The starting design is a 125-residue nanobody against an FeS cluster biogenesis domain-containing protein from Gammaproteobacteria, and it sits with its CDR3 loop along one of the target's strands. All structures and binding effects described here are computed, and none has been measured experimentally.

Target: MITVSPAAAEQIRKSAEETDAEGMCLRVAARVTPDEALDYGMGFDDPRDDDLRNTSEGIDIVVAPSSADLLHGTHIDYVQLETGEYNFIFQNPNDPAQKPIKE

Starting nanobody: QVQLVESGGGSVQAGGSLRLSCAASGTTSSIYNMGWFRQAPGKEREGVAALSTRDGSTYYADSVKGRFTVSLDNAKNTVYLQMNSLKPEDTALYYCAATRRPFLHGFYEEGVDYWGQGTQVTVSA

Here is the predicted structure of the unmutated complex.
Amino acid sequence: MITVSPAAAEQIRKSAEETDAEGMCLRVAARVTPDEALDYGMGFDDPRDDDLRNTSEGIDIVVAPSSADLLHGTHIDYVQLETGEYNFIFQNPNDPAQKPIKE
Amino acid sequence: QVQLVESGGGSVQAGGSLRLSCAASGTTSSIYNMGWFRQAPGKEREGVAALSTRDGSTYYADSVKGRFTVSLDNAKNTVYLQMNSLKPEDTALYYCAATRRPFLHGFYEEGVDYWGQGTQVTVSA
């Protein structure tokens, strides 16, 4: 299950309106980088028969089976960075770069 | 159905430049984004650069910003990747990619609808 904050949902809906993708699913994807962290992507898409699907803050979210274990429990927020620009962040307990180091 | 054909790969010394081309054919009006992925030996394929055919907005991976430029010739349905200040770590098989839907974050392969066959870029130290 993937969740989005209210701020992320608002930005997602705004982006959907701007790109004529209103009512489409949000596809979320991840891959393992060479540094053993995760690289994230998301965009608007049609659902596929084998997608895992859930709804959060009115956003219909789809994940391909190949990404499902990597993304399980991810929370997506939309925040202002120190640079002053806004960006999506992916809070993910499965991301090795975000896991506490044991020792 | 869309078909993508890459060209322009080759070998160059570090600091050099190459320009890749990708020509699209078929139902090209369905394409929202065109861009480039790359796969180095033993690595996962990663998004490099992309451009929207709708408004010309661009994406670049952090590792290539300032060095690579993506551009589009709408009349020829051809996307280009100008690669300057090349480094040995840019060595990879470069794939043209096209999507039918807009991206919101990143440039990720699960959202790609059409792939080219790839063109090799090799950068010597």

Numbering is sequential along each chain and follows no antibody scheme. In CDR3, Pro102 forms a backbone hydrogen bond with target Phe44, and Leu104 and His105 do so with target Met42. Arg101 and framework Glu46 form salt bridges with target Asp46 and Arg31, respectively. Tyr108 lies across target Arg27, Ala29, Gly41 and Met42 and hydrogen-bonds to the Gly43 backbone. This design is the first baseline, the running best against which a variant is compared.

Changing glycine 106 to glutamate and tyrosine 108 to alanine, both in CDR3, is predicted to be strongly deleterious. No reliable pose emerges. Gly106 only grazes target Tyr40, whereas alanine removes a well-packed ring, but the two effects cannot be separated.

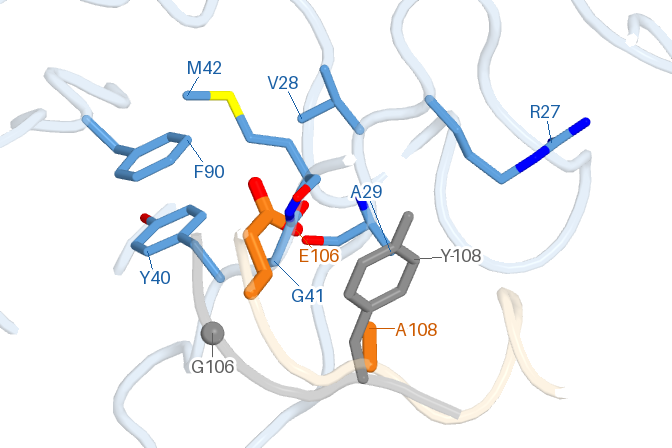
Glycine 106 to glutamate and tyrosine 108 to alanine, overlaid on the baseline pose near target Tyr40, Gly41 and Met42, with old side chains gray, new ones orange and target residues blue. These views use one predicted model apiece and draw its polar contacts as dashes; only those that persist from model to model count as bonds in the text.

With tyrosine 108 to tryptophan, predicted binding is weaker. The larger ring leaves target Arg27, Met42 and Gly43 for Ala30, Arg31, Asp39 and Tyr40. The Arg101 salt bridge and Pro102 backbone bond also disappear, suggesting that the bulk displaces the loop.

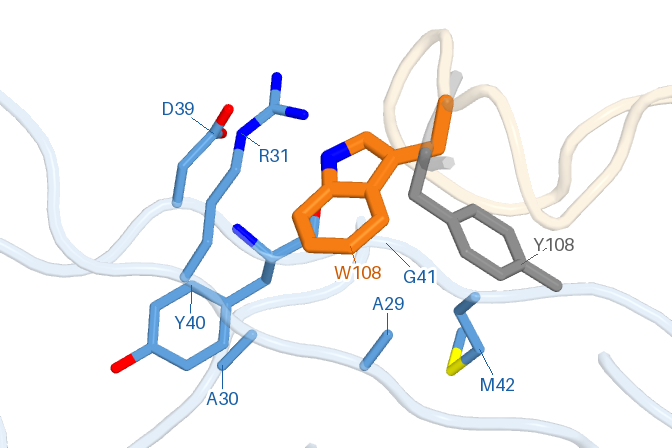
Tyrosine 108 to tryptophan, with target Ala29, Arg31 and Tyr40.

Tyrosine 32 to threonine in CDR1, paired with arginine 101 to isoleucine, is predicted to be severely damaging. The complex cannot be modelled with confidence. Tyr32 only brushes target Thr19, so the likelier cause is isoleucine's inability to bond with target Asp46.

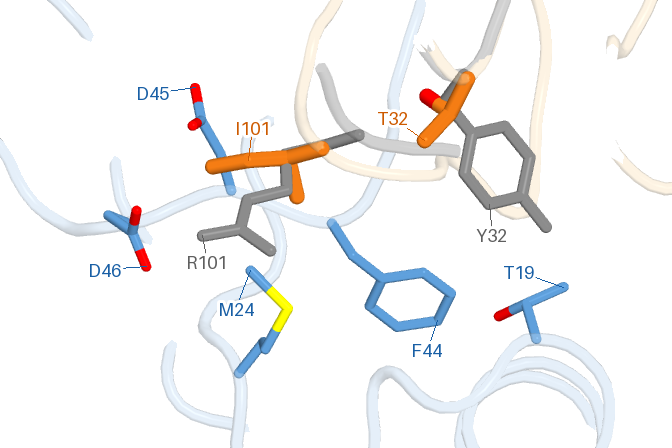
Tyrosine 32 to threonine and arginine 101 to isoleucine, overlaid on the baseline pose near target Thr19, Phe44 and Asp46.

For tyrosine 108 to arginine, predicted binding is far weaker. The pose is again uncertain. A flexible, charged chain is probably a poor substitute for a ring on this largely nonpolar patch, which is also flanked by target arginines.

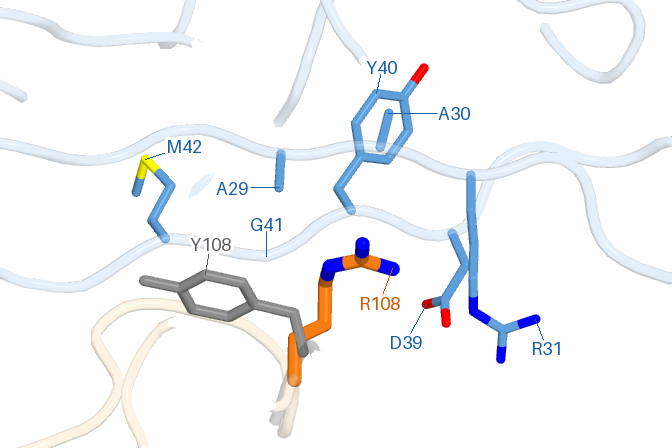
Tyrosine 108 to arginine, with target Ala29, Arg31 and Gly41.

Proline 102 to serine with tyrosine 108 to alanine is predicted to be highly deleterious. No dependable pose remains. The variant gives up both the 108 ring and a rigid proline resting on target Thr19, and either loss could matter.

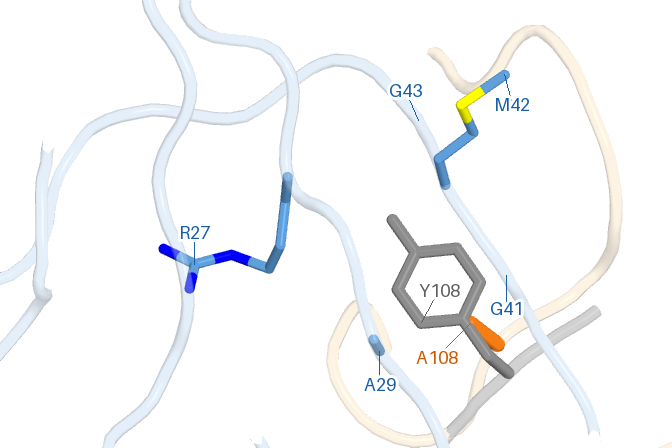
Tyrosine 108 to alanine, overlaid on the baseline pose near target Arg27, Ala29 and Met42.

Arginine 101 to histidine is predicted to be beneficial. Histidine keeps the packing against target Met24 and Phe44, adds Asp45, and replaces the Asp46 salt bridge with a hydrogen bond. A compact polar ring appears to serve both the nonpolar and acidic parts of this site. The variant becomes the baseline.

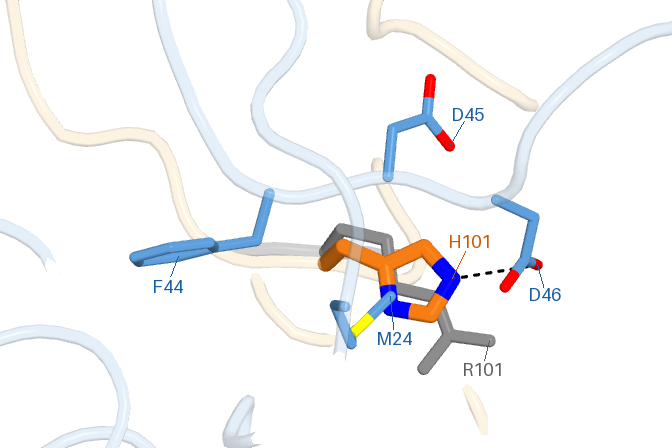
Arginine 101 to histidine, with target Met24, Phe44, Asp45 and Asp46.

When phenylalanine 103 to leucine accompanies histidine 105 to tyrosine, predicted binding is stronger. Either residue at 103 makes only glancing contact with target Met42 and Gly43. In the baseline, His105 packs against target Met42 and Phe90; tyrosine adds Tyr40 and Phe88 and keeps the backbone bond. Pro102 also reaches target Ala21. Better filling of the aromatic cluster is a plausible explanation, although neither edit is tested alone. Both carry forward.

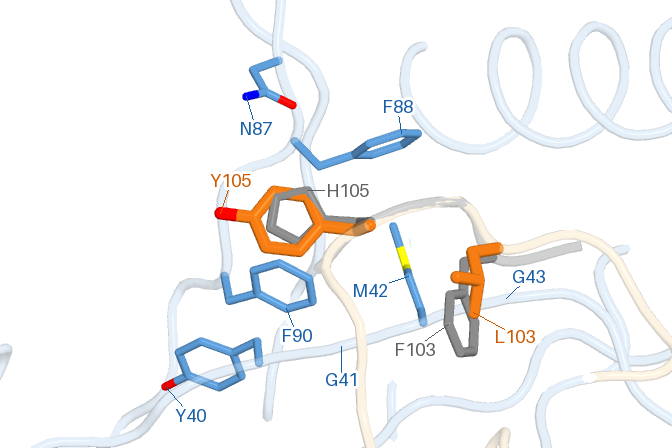
Phenylalanine 103 to leucine and histidine 105 to tyrosine, with target Tyr40, Met42, Phe88 and Phe90.

Arginine 100 to glycine, in CDR3, is predicted to be very damaging. In the current baseline Arg100 forms a salt bridge with target Asp46. Glycine makes no lasting contact, and His101 loses its bond to the same aspartate. Arg100 thus seems to supply the charge pairing that histidine does not, and glycine may also loosen the loop.

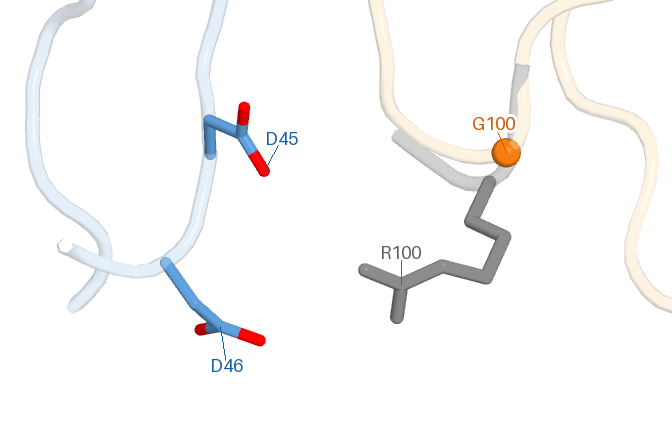
Arginine 100 to glycine, with target Asp45 and Asp46.

Tyrosine 108 to phenylalanine with glycine 111 to alanine is predicted to be advantageous. Phenylalanine covers the same target residues as tyrosine, so the lost hydrogen bond to Gly43 appears dispensable. Neither residue at CDR3 position 111 contacts the target steadily, and the contacts do not explain the gain. Both edits enter the baseline.

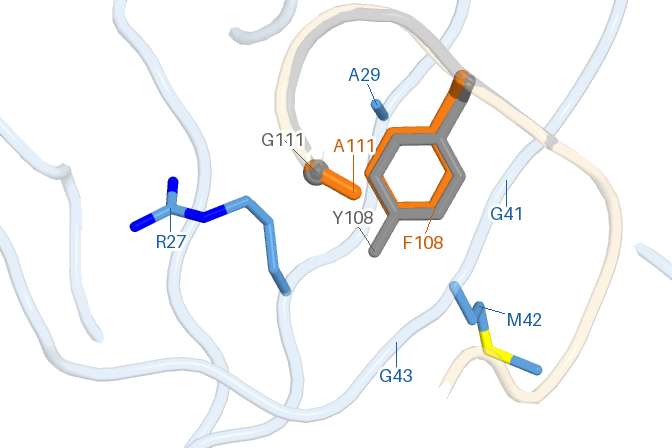
Tyrosine 108 to phenylalanine and glycine 111 to alanine, with target Arg27, Ala29 and Gly43.

With proline 102 to leucine and phenylalanine 108 to isoleucine, predicted binding is much weaker. Leu102 keeps its backbone bond but loses target Ala21, while Ile108 gains Tyr40 and loses Arg27, Met42 and Gly43. Polar bonds from binder Glu46, His101 and Glu110 also break. Hydrophobicity alone appears insufficient to seat the loop.

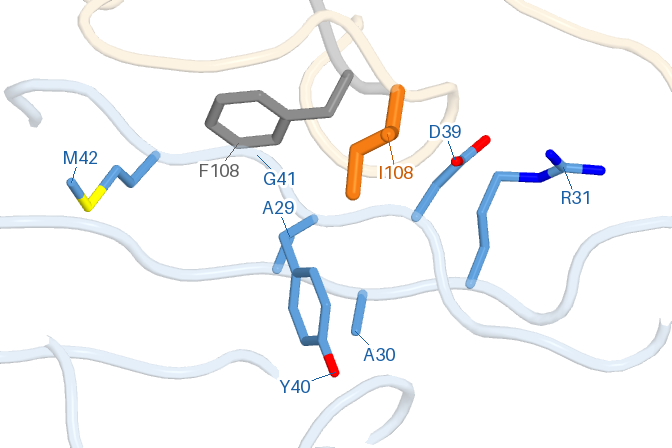
Phenylalanine 108 to isoleucine, with target Ala29, Tyr40 and Gly41.

Leucine 104 to phenylalanine with glutamate 110 to aspartate, both in CDR3, is predicted to be neutral. Phe104 keeps leucine's contacts with target Ile12, Met42 and Phe88 and adds Ser15, Leu26, Gly43 and Phe44. Asp110 retains glutamate's hydrogen bonds to target Arg48 and Ser67 and also reaches Ala64 and Ser66. Packing lost by Pro102 and Phe108 may offset these gains. The baseline is unchanged.

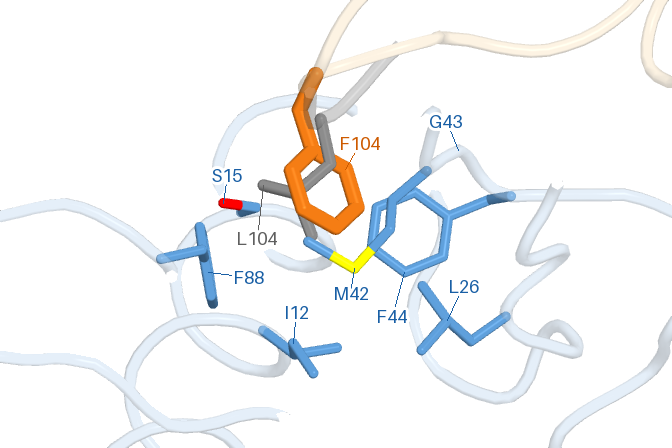
Leucine 104 to phenylalanine, with target Ile12, Leu26, Met42 and Phe88.

Tyrosine 32 to glutamine is predicted to be tolerated, with no clear gain. Only the marginal contact with target Thr19 is lost, consistent with a peripheral role for this CDR1 position. The edit is not kept.

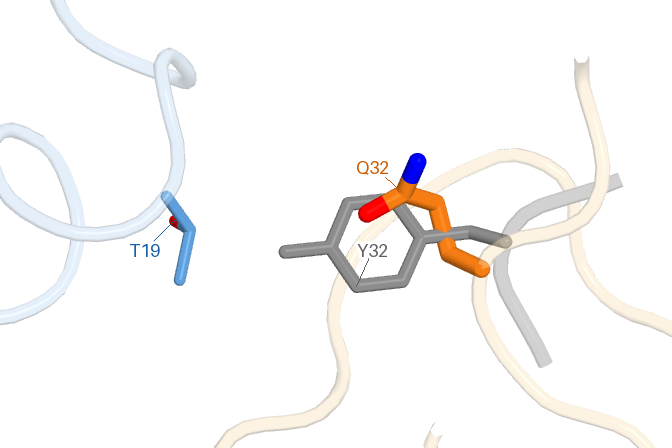
Tyrosine 32 to glutamine, with target Thr19.

Combining proline 102 to glutamate with tyrosine 105 to phenylalanine is predicted to be deleterious. Glu102 no longer packs against target Ala21 or Phe44, and Phe105 trades packing on Met42 for Asn87. The backbone bonds persist and binder Tyr32 gains a hydrogen bond to target Thr19, but Arg100 and His101 both release target Asp46. An added negative charge near that aspartate may contribute.

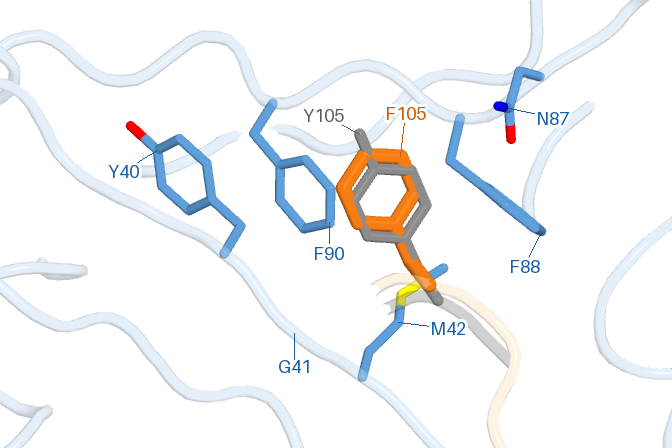
Tyrosine 105 to phenylalanine, with target Tyr40, Met42, Asn87 and Phe90.

For histidine 101 to glutamine plus phenylalanine 108 to leucine, predicted binding is far weaker. Gln101 only skims histidine's packing partners and does not bond to target Asp46, so polarity alone seems inadequate. Leu108 shifts from target Arg27 and Met42 toward Arg31 and Asp39, and the salt bridges of binder Glu46 and Arg100 are lost.

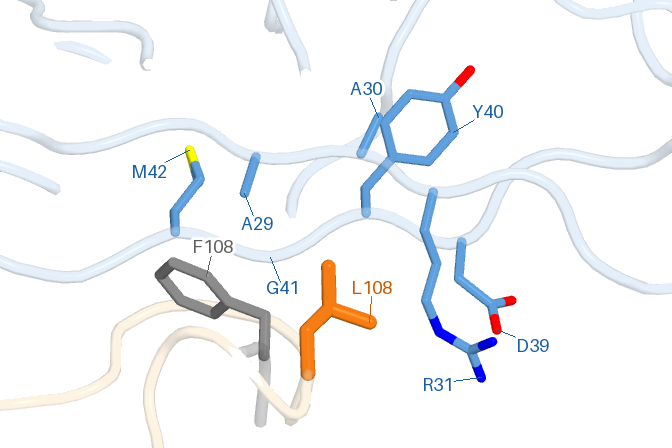
Phenylalanine 108 to leucine, with target Ala29, Arg31, Asp39 and Tyr40.

Proline 102 to glycine with phenylalanine 108 to methionine is predicted to be severely damaging. No trustworthy pose is found. Both edits replace a ring that packs against the target with a flexible residue, which may leave the loop poorly organized.

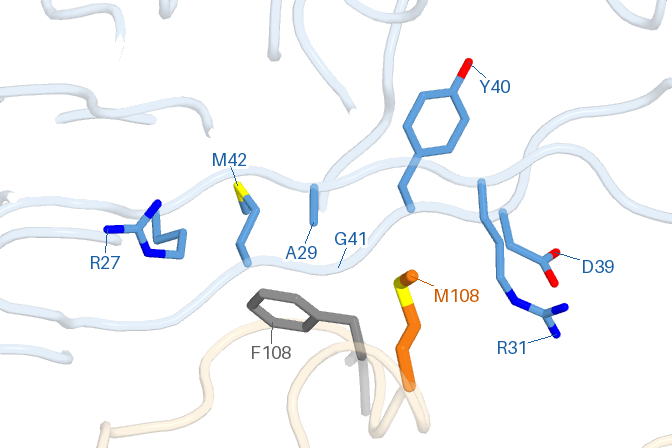
Phenylalanine 108 to methionine, with target Arg27, Ala29 and Met42.

Leucine 104 to methionine with phenylalanine 108 to tryptophan is predicted to be strongly deleterious. Met104 keeps leucine's contacts and adds target Ser15 and Phe44, but Trp108 loses Arg27 and Gly43. Binder Glu46, Arg100 and His101 all lose their polar bonds. Tryptophan is the likelier cause, since it also weakens predicted binding on its own.

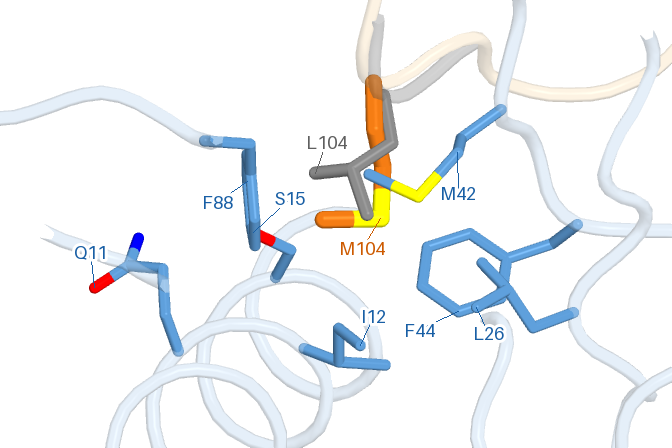
Leucine 104 to methionine, with target Ile12, Ser15, Phe44 and Phe88.

The best design carries arginine 101 to histidine, phenylalanine 103 to leucine, histidine 105 to tyrosine, tyrosine 108 to phenylalanine and glycine 111 to alanine. Its predicted binding is far stronger than that of the starting design, and its interface is modelled with confidence.

Final nanobody: QVQLVESGGGSVQAGGSLRLSCAASGTTSSIYNMGWFRQAPGKEREGVAALSTRDGSTYYADSVKGRFTVSLDNAKNTVYLQMNSLKPEDTALYYCAATRHPLLYGFFEEAVDYWGQGTQVTVSA

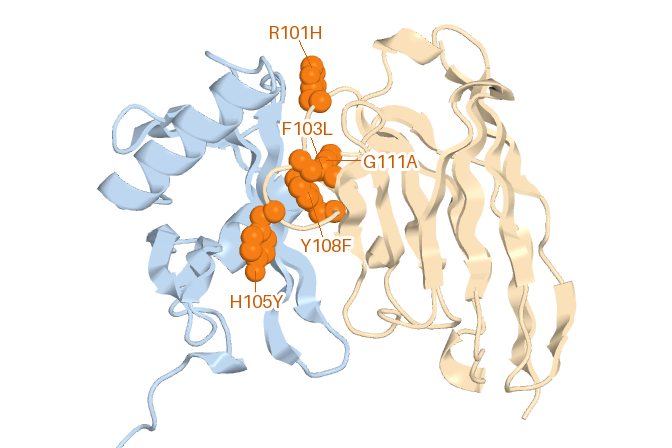
The final complex, with the target pale blue, the binder pale orange and side chains that differ from the start as orange spheres.

The predictions favor a CDR3 whose backbone pairs with target Met42 and Phe44, with proline at binder position 102. They favor a hydrophobic side chain at 104 against target Ile12 and Phe88, where leucine suffices, and tyrosine at 105 among target Tyr40, Phe88 and Phe90. Position 108 is best served by a six-membered aromatic ring, phenylalanine or tyrosine, lying over target Ala29 and Gly41. Around this core, the favored design holds target Asp46 with Arg100 and His101, target Arg31 with Glu46, and target Ser67 with an acidic residue at 110. Binder positions 32, 103 and 111 make little direct contact.

The predictions argue against removing Arg100 or placing tryptophan or arginine at 108. They also disfavor aliphatic residues at 108, isoleucine or glutamine at 101, and replacement of Pro102, although those edits are seen only in pairs. Extra local contacts bring no predicted gain when the rest of the loop loses its hold on the target.